The difficulty with this site, on a phage-like protein from Gammaproteobacteria, is its mixed chemistry. Hydrophobic side chains sit among amides, hydroxyls and charges on a mostly helical surface, so a binder has to cover the greasy parts without stranding polar groups away from water. All structures and outcomes here come from computer prediction, and none is measured.

Target sequence: MQITISKNPLIAEKHPSEWVPHPDGGEYLIAGIDRPSFQYMQSDYQQKEQMIRSSGIPITDDFVHQSNIEYSSLIGKYLVLGWRDVPFTLEYSEKNAADLMAYGKTADDESYGMKLALWVTNQASIIQVRASQKKDAVLGKLSSSTTTQSDTQDSQSTKKSKGKRSA

Starting binder: SRYLLYAVLKLKRDVVYPYQRVRNRGDEEATKIYEILLLIVVEFSKPAEVVIEELEEEEEEEERERRR

Predicted complex (target, then binder):
Amino acid sequence: MQITISKNPLIAEKHPSEWVPHPDGGEYLIAGIDRPSFQYMQSDYQQKEQMIRSSGIPITDDFVHQSNIEYSSLIGKYLVLGWRDVPFTLEYSEKNAADLMAYGKTADDESYGMKLALWVTNQASIIQVRASQKKDAVLGKLSSSTTTQSDTQDSQSTKKSKGKRSA
Amino acid sequence: SRYLLYAVLKLKRDVVYPYQRVRNRGDEEATKIYEILLLIVVEFSKPAEVVIEELEEEEEEEERERRR
Repeated sequence: MQITISKNPLIAEKHPSEWVPHPDGGEYLIAGIDRPSFQYMQSDYQQKEQMIRSSGIPITDDFVHQSNIEYSSLIGKYLVLGWRDVPFTLEYSEKNAADLMAYGKTADDESYGMKLALWVTNQASIIQVRASQKKDAVLGKLSSSTTTQSDTQDSQSTKKSKGKRSA
Repeated sequence: SRYLLYAVLKLKRDVVYPYQRVRNRGDEEATKIYEILLLIVVEFSKPAEVVIEELEEEEEEEERERRR
């Protein structure tokens, strides 16, 4: 049995991310929802919340609100990797992204930040699923390429008998 | 509303966490099921305002036609 250790291929493989336009203007660089650092922090969040529920301490409205603040903060910090051309002057940083999602508001909407966080998780979900589909397509192309080894194909007399013509 | 927003955030959390667990185990069949669920939650997250505006526009068109 031979075991190899390779630090570079695992580190070199980037998680998916995409620039996504927001309906209110600007673009956000969003990671796929399975980003390892977000996955870790969400798991930590879930465990802490379960410990509190099991403790017998009453769940107050303030606790629920703070829980949503914390979750929205994690979305901003770990799933938003940048922004540009946004309709506000706040510079991007991980901290500012966390604060925007947790506490951001406009004159018309005191929940604006949490709505933005929900939008970010939706885009992160789409990005993650799309990346999974793209990987499957690449593997399919590699499989096609590797059949060329006998490709004189045997290629395949069936192709010849039913070749398409544009008519 | 804020209540709907909190409910949708909770629903999203309740799908994302098991998705991550089944993906980490390499359970390909369960992963594809949860990928579908992730996208279903995206559709439930659409703003209610967009749906309400579409219904209101349809009602205004029907009212105009009755008045003709």

The 68-residue minibinder meets the site with two helices. Helix 1 supplies most of the interface, running from the target's Met114 and Leu118 to its Ile33 and Asp34, while helix 2 lies against its Asn122, Ile126 and Val129. Each step modifies the best design so far and is compared with it.

In step 1, serine in place of Val16 and glycine in place of Leu39 greatly weaken predicted binding. The binder's Val16, on helix 1, rests against target Ile33 and Gln42, and its Leu39, on helix 2, covers target Ile126 and Val129. The variant has no reliable docked structure. Lost hydrophobic surface and glycine's tendency to loosen helices are both plausible causes.

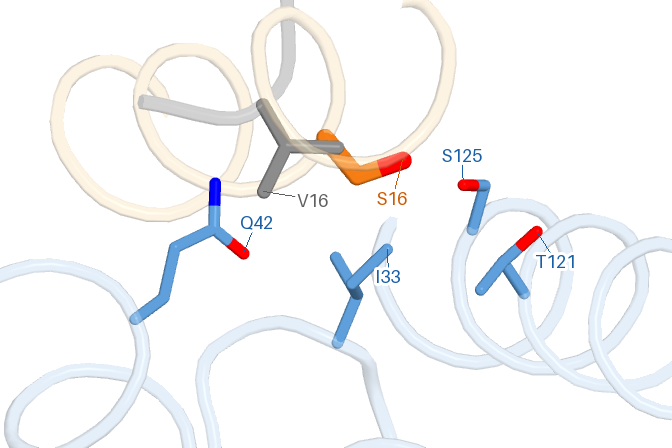
Serine (orange) in place of Val16 (gray), overlaid on the earlier pose, with target Ile33, Gln42, Thr121 and Ser125 in blue. In every panel, a dashed line is a polar contact in that particular model; the text goes by what most predictions agree on, which may be fewer bonds.

Step 2 puts alanine in place of Leu5 and tyrosine in place of Leu9, which I'd call a heavy loser for predicted binding. Both helix 1 leucines touch target Leu118, and Leu5 also reaches target Met114 and Lys115. The new complex is too uncertain to inspect, though shrinking one side chain and enlarging its neighbor could spoil the fit.

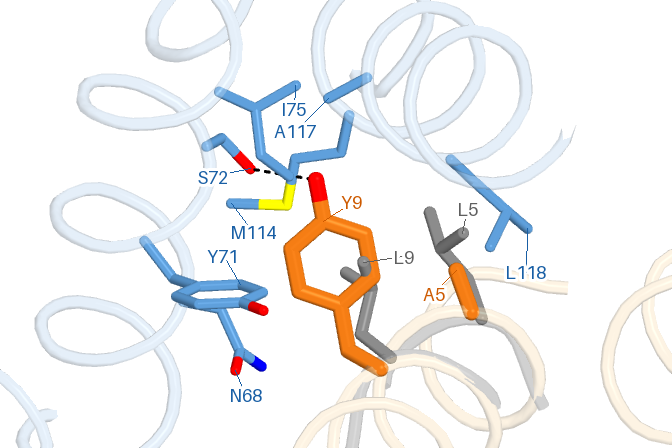
Alanine in place of Leu5 and tyrosine in place of Leu9, near target Asn68, Tyr71, Met114 and Leu118.

The step 3 variant, with tyrosine in place of Arg13 and threonine in place of Ser45, is expected to bind less strongly. Arg13 on helix 1 forms a salt bridge with target Glu49 and lies against target Tyr45 and Tyr71, while Ser45 on helix 2 hydrogen-bonds to target Asn122. I suspect the lost charge pair, but there is no trustworthy pose to check.

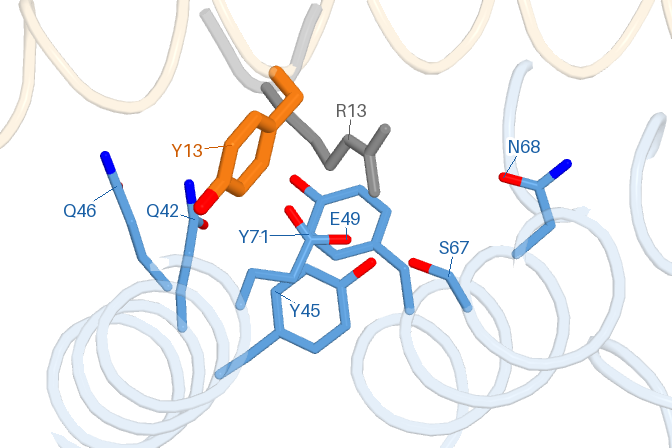
Tyrosine in place of Arg13, with target Tyr45, Glu49, Asn68 and Tyr71.

With glutamine in place of Tyr19, the step 4 variant is predicted to bind far worse. This helix 1 tyrosine sits against target Asp34 and Gln128. The mutant cannot be placed with confidence, so I can only infer that a flexible amide is a poor substitute for the ring's flat surface.

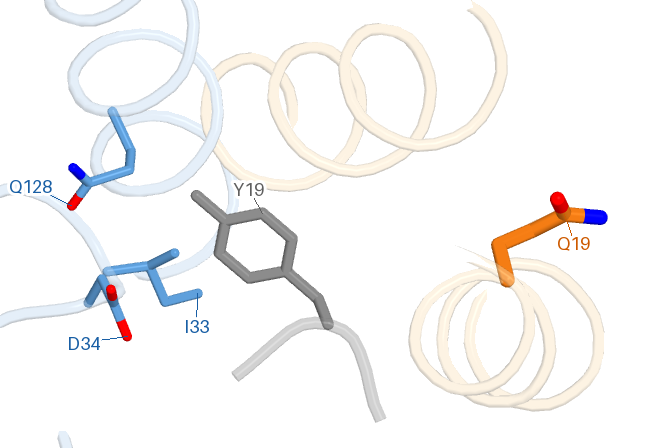
Glutamine in place of Tyr19, overlaid on the earlier pose beside target Ile33, Asp34 and Gln128.

For the binder carrying tryptophan in place of Tyr19, step 5, modelled association is strongly disfavored relative to the best design so far. Again no dependable pose shows what becomes of the contacts with target Asp34 and Gln128. Aromatic character alone seems insufficient, and tyrosine's particular size or its hydroxyl may matter.

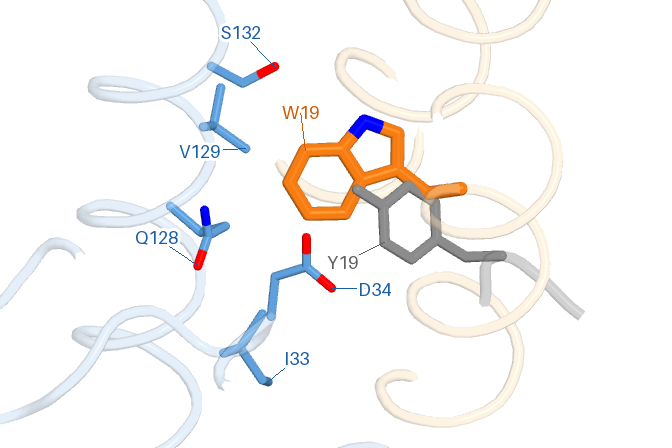
Tryptophan in place of Tyr19, among target Ile33, Asp34, Gln128 and Val129.

In step 6, asparagine in place of Tyr17 sharply weakens computed binding. The tyrosine extends from helix 1 over target Ser43 and Gln46. A short amide probably cannot cover the same surface, although the variant's placement is unresolved. The starting sequence remains the best design so far.

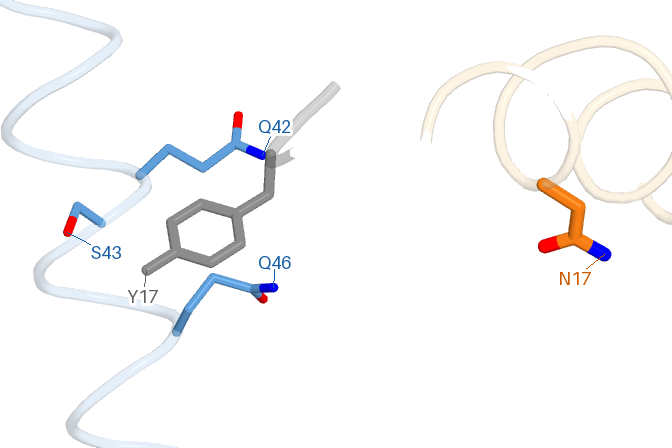
Asparagine in place of Tyr17, overlaid on the earlier pose with target Gln42, Ser43 and Gln46.

Step 7 combines glutamine in place of Lys12 with lysine in place of Glu60, and I'd call it a big winner for predicted binding. On helix 1, Lys12 touches target Thr121 and hydrogen-bonds to target Asn122 and Ser125. Glutamine gives up the Ser125 bond, keeps the others, and settles against target Leu118, hydrogen-bonding to its backbone. On helix 2, Glu60 has no lasting partner, whereas lysine bonds to the backbone of target Asp108.

A neutral amide may be cheaper to bury than a charge, and lysine may suit the target's acidic loop, but the credit cannot be divided. Elsewhere, binder Tyr3 gains a hydrogen bond to target Asp61, and binder Leu5 leaves target Met114. Both mutations carry forward.

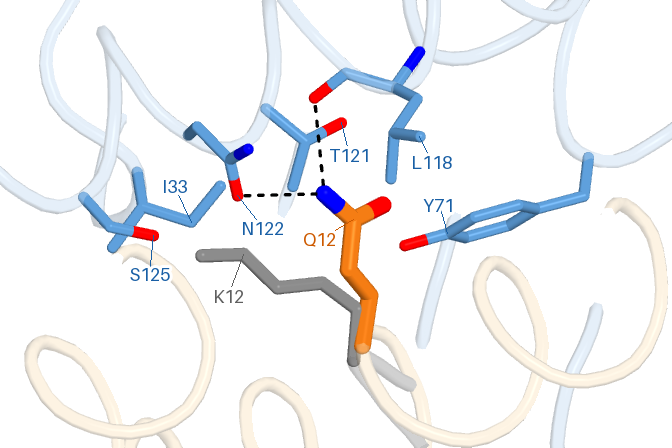
Glutamine in place of Lys12, with target Leu118, Thr121, Asn122 and Ser125.

The step 8 variant, with tyrosine in place of Leu5, is expected to bind much less strongly. Leucine now touches target Lys115, and the ring adds target Met114 and Leu118. However, binder Tyr3 loses its bond to target Asp61, and binder Tyr6 loses its hold on target His65. The extra bulk seems to gain local contact at its neighbors' expense.

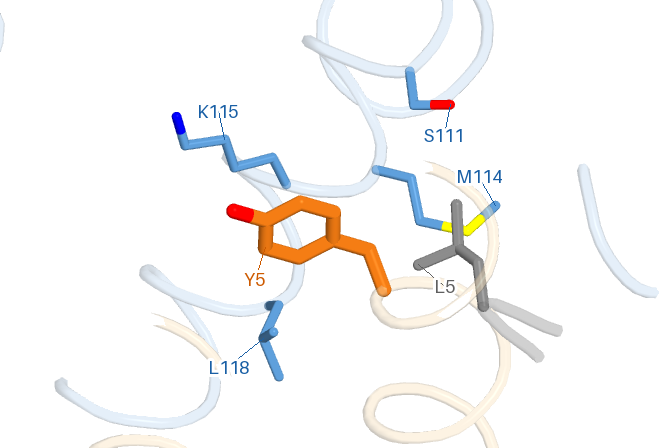
Tyrosine in place of Leu5, beside target Ser111, Met114, Lys115 and Leu118.

With tryptophan in place of Gln12 and phenylalanine in place of Tyr17, the step 9 variant is predicted to bind about as well. Tryptophan trades glutamine's hydrogen bonds for one to target Ser125 and nestles among target Ile33, Phe38, Tyr71 and Thr121. Phenylalanine still covers target Ser43 and Gln46, suggesting that the ring matters more there than the hydroxyl. The two effects could also offset each other, and neither mutation is kept.

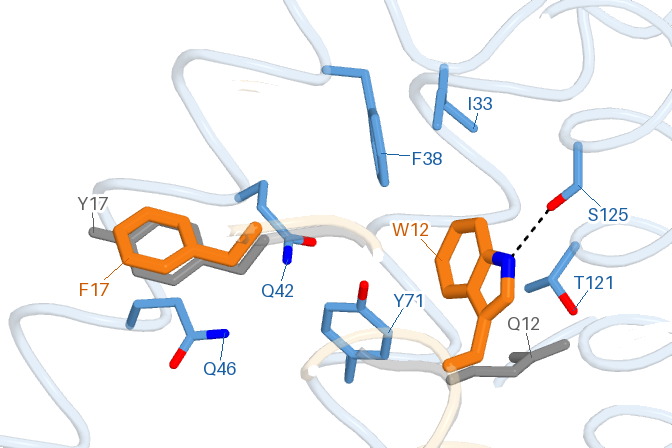
Tryptophan in place of Gln12 and phenylalanine in place of Tyr17, with target Ile33, Phe38, Gln46, Tyr71 and Ser125.

For the step 10 binder, carrying alanine in place of Leu9 and serine in place of Gln12, computed association is strongly disfavored. Leu9 spans target Asn68, Met114 and Leu118, while alanine only grazes Asn68. Serine bonds to target Tyr71 instead of Leu118 and Asn122, and binder Arg13 loses its salt bridge. The smaller side chains probably leave the middle of the interface underfilled.

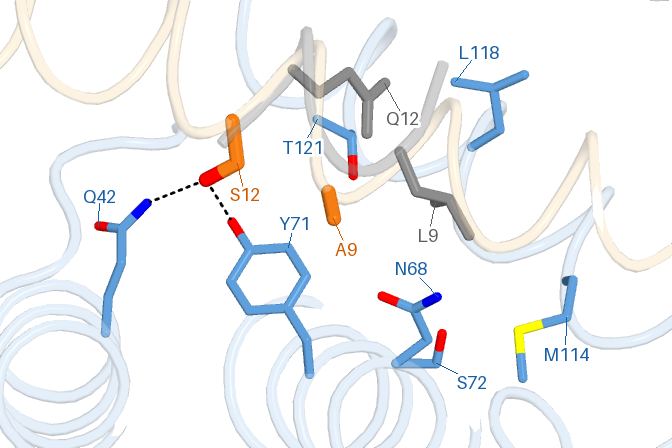
Alanine in place of Leu9 and serine in place of Gln12, near target Asn68, Tyr71, Met114 and Leu118.

In step 11, tyrosine in place of Leu39 weakens predicted binding. Leucine lies on target Ile126 and Val129, but tyrosine finds no consistent contact. This aliphatic patch appears to suit a compact, branched side chain better than a long ring with a polar tip.

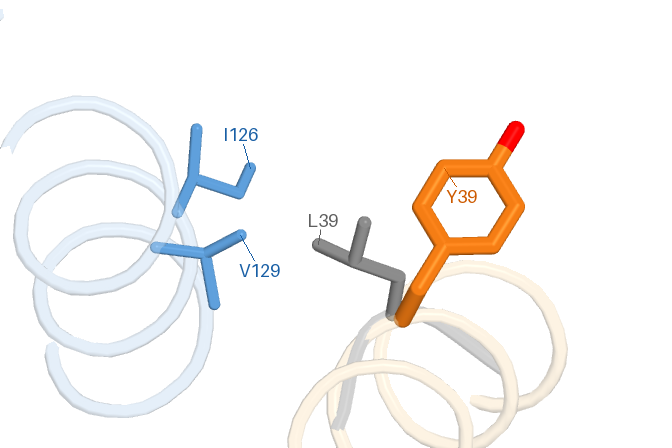
Tyrosine in place of Leu39, with target Ile126 and Val129.

Step 12 puts methionine in place of Lys32 and phenylalanine in place of Glu35, a pair I'd call a loser by a wide margin for modelled binding. On helix 2, Lys32 just brushes target Asp136, and Glu35 leans on target Val129. Polar residues may suit this edge better, but with no credible pose for the variant, the contacts don't explain so large a drop.

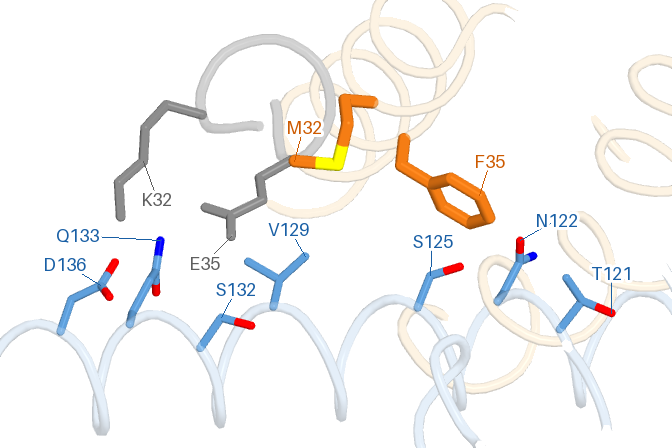
Methionine in place of Lys32 and phenylalanine in place of Glu35, overlaid on the earlier pose near target Val129, Ser132 and Asp136.

The step 13 variant, with glutamine in place of Asp14 and phenylalanine in place of Glu56, is expected to bind less strongly. Asp14 on helix 1 hardly reaches target Gln46, while Glu56 on helix 2 pairs with target Lys115 despite the nearby negative charge of target Asp109. Neither replacement engages the target steadily, and binder Leu9 and Gln12 also shed contacts. The missing salt bridge may contribute.

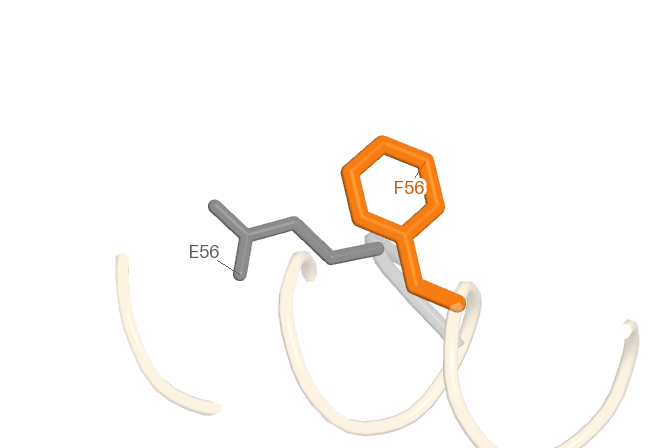
Phenylalanine in place of Glu56, with the earlier binder overlaid on the new pose and no target residue near enough to draw.

With methionine in place of the binder's Glu49, the step 14 variant is predicted to bind better. This helix 2 glutamate only skims target Lys115, whereas methionine lies against both Lys115 and Leu118 of the target. A flexible nonpolar chain presumably suits the leucine and the hydrocarbon stem of the lysine. Met49 joins Gln12 and Lys60 in the best design so far.

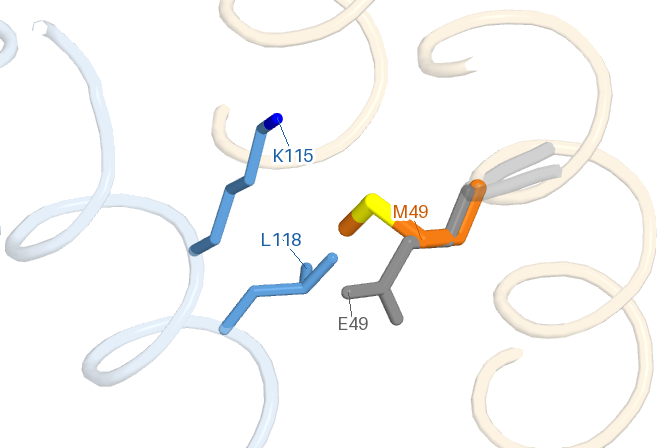
Methionine in place of binder Glu49, beside target Lys115 and Leu118.

Step 15 puts asparagine in place of Tyr17 on this updated binder, and modelled association is disfavored. Asparagine hydrogen-bonds to target Gln42 and Gln46, but the ring's packing over target Ser43 and Gln46 is gone. Binder Leu9 also loses target Met114, and binder Arg13 its bond to target Asn68. The new hydrogen bonds apparently don't repay the lost coverage, consistent with step 6.

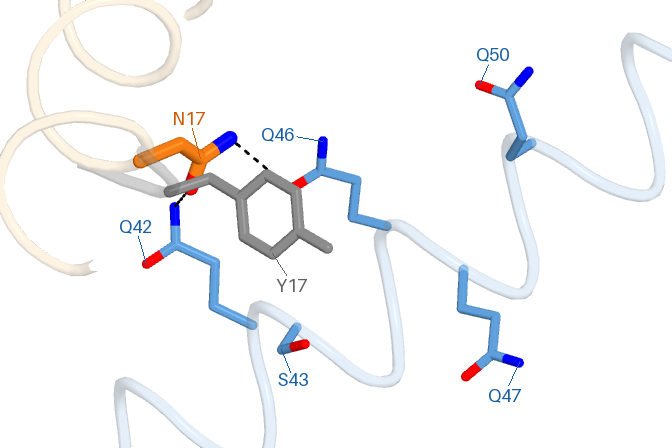
Asparagine in place of Tyr17, with target Gln42, Ser43, Gln46 and Gln50.

In step 16, isoleucine in place of Arg13 and valine in place of Glu56 weaken computed binding. Isoleucine still touches target Tyr71 but forfeits the hydrogen bonds to target Tyr45 and Asn68 and the salt bridge to target Glu49. Valine offers nothing for the lost pairing with target Lys115. Either loss could be responsible, and both replacements are beta-branched, which helices tend to dislike.

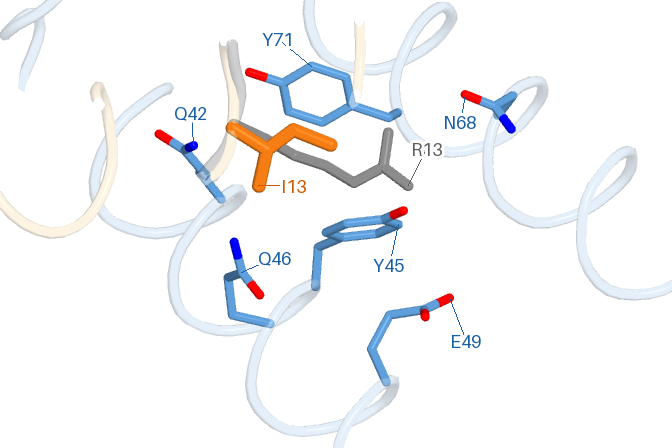
Isoleucine in place of Arg13, among target Tyr45, Glu49, Asn68 and Tyr71.

I'd call step 17, leucine in place of Val8, neutral for predicted binding. Either side chain reaches from helix 1 to target Leu118, but with leucine present, binder Met49 loses its own contact there. The two may compete for the same surface, and valine stays.

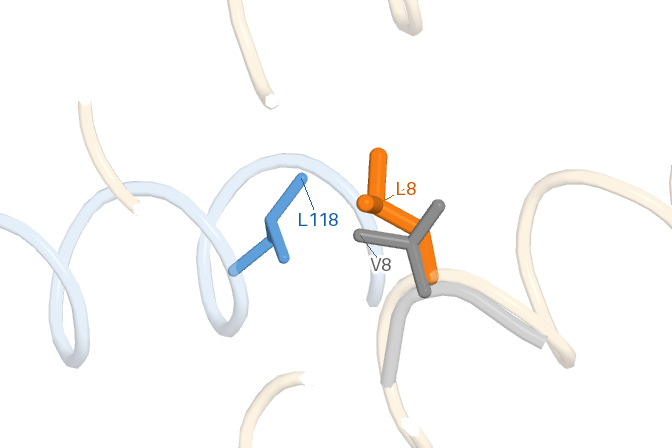
Leucine in place of Val8, next to target Leu118.

The step 18 variant, with histidine in place of both Leu9 and Asn24, is expected to bind about as strongly. Where leucine touches target Asn68, Met114 and Leu118, His9 bonds to the Met114 backbone and rests on target Ala117 and Leu118. Further along helix 1, His24 drops asparagine's hydrogen bond to target Gln39. Both may be tolerated, or a gain may mask a loss, and neither is kept.

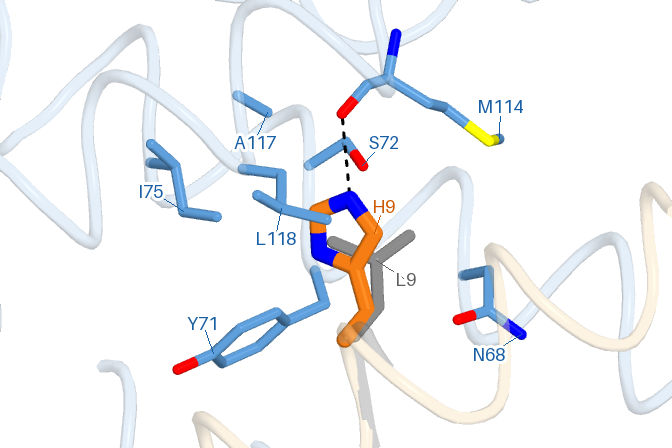
Histidine in place of Leu9, with target Asn68, Met114, Ala117 and Leu118.

The best design overall is the step 14 binder, with glutamine in place of Lys12, methionine in place of Glu49 and lysine in place of Glu60. Its interface is confidently modelled, and it is predicted to bind far better than the start.

Final sequence: SRYLLYAVLKLQRDVVYPYQRVRNRGDEEATKIYEILLLIVVEFSKPAMVVIEELEEEEKEEERERRR

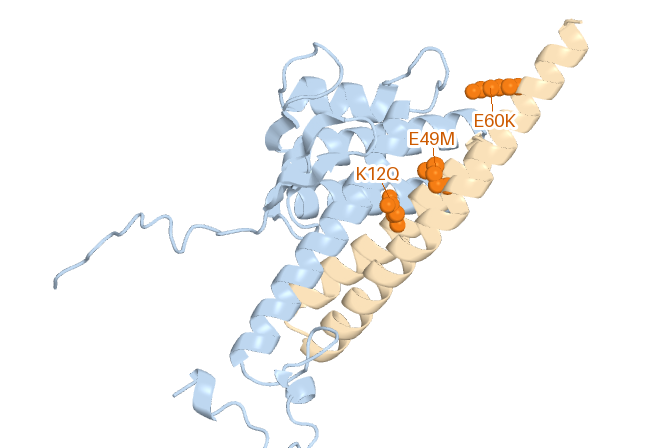
The whole final complex, with the target pale blue, the binder pale orange and the side chains that differ from the start as orange spheres.

On binder helix 1, the predictions favor medium-sized side chains facing the target's Met114 to Leu118 stretch: leucine at 5, valine or leucine at 8, and leucine or possibly histidine at 9. Position 12 seems to want an uncharged residue with reach, such as glutamine or perhaps tryptophan, though it only ever changes alongside another position. They also favor arginine at 13 opposite target Glu49, an aromatic ring at 17 over target Ser43 and Gln46, and tyrosine at 19.

On helix 2, they favor leucine at 39 against target Ile126 and Val129, and methionine at 49 against target Lys115 and Leu118. Paired mutations give less direct support to glutamate at 56 and lysine at 60. What they disfavor is shrinking the main packing residues, putting larger rings at 5, 19 or 39, and exchanging salt-bridging side chains for hydrophobic ones.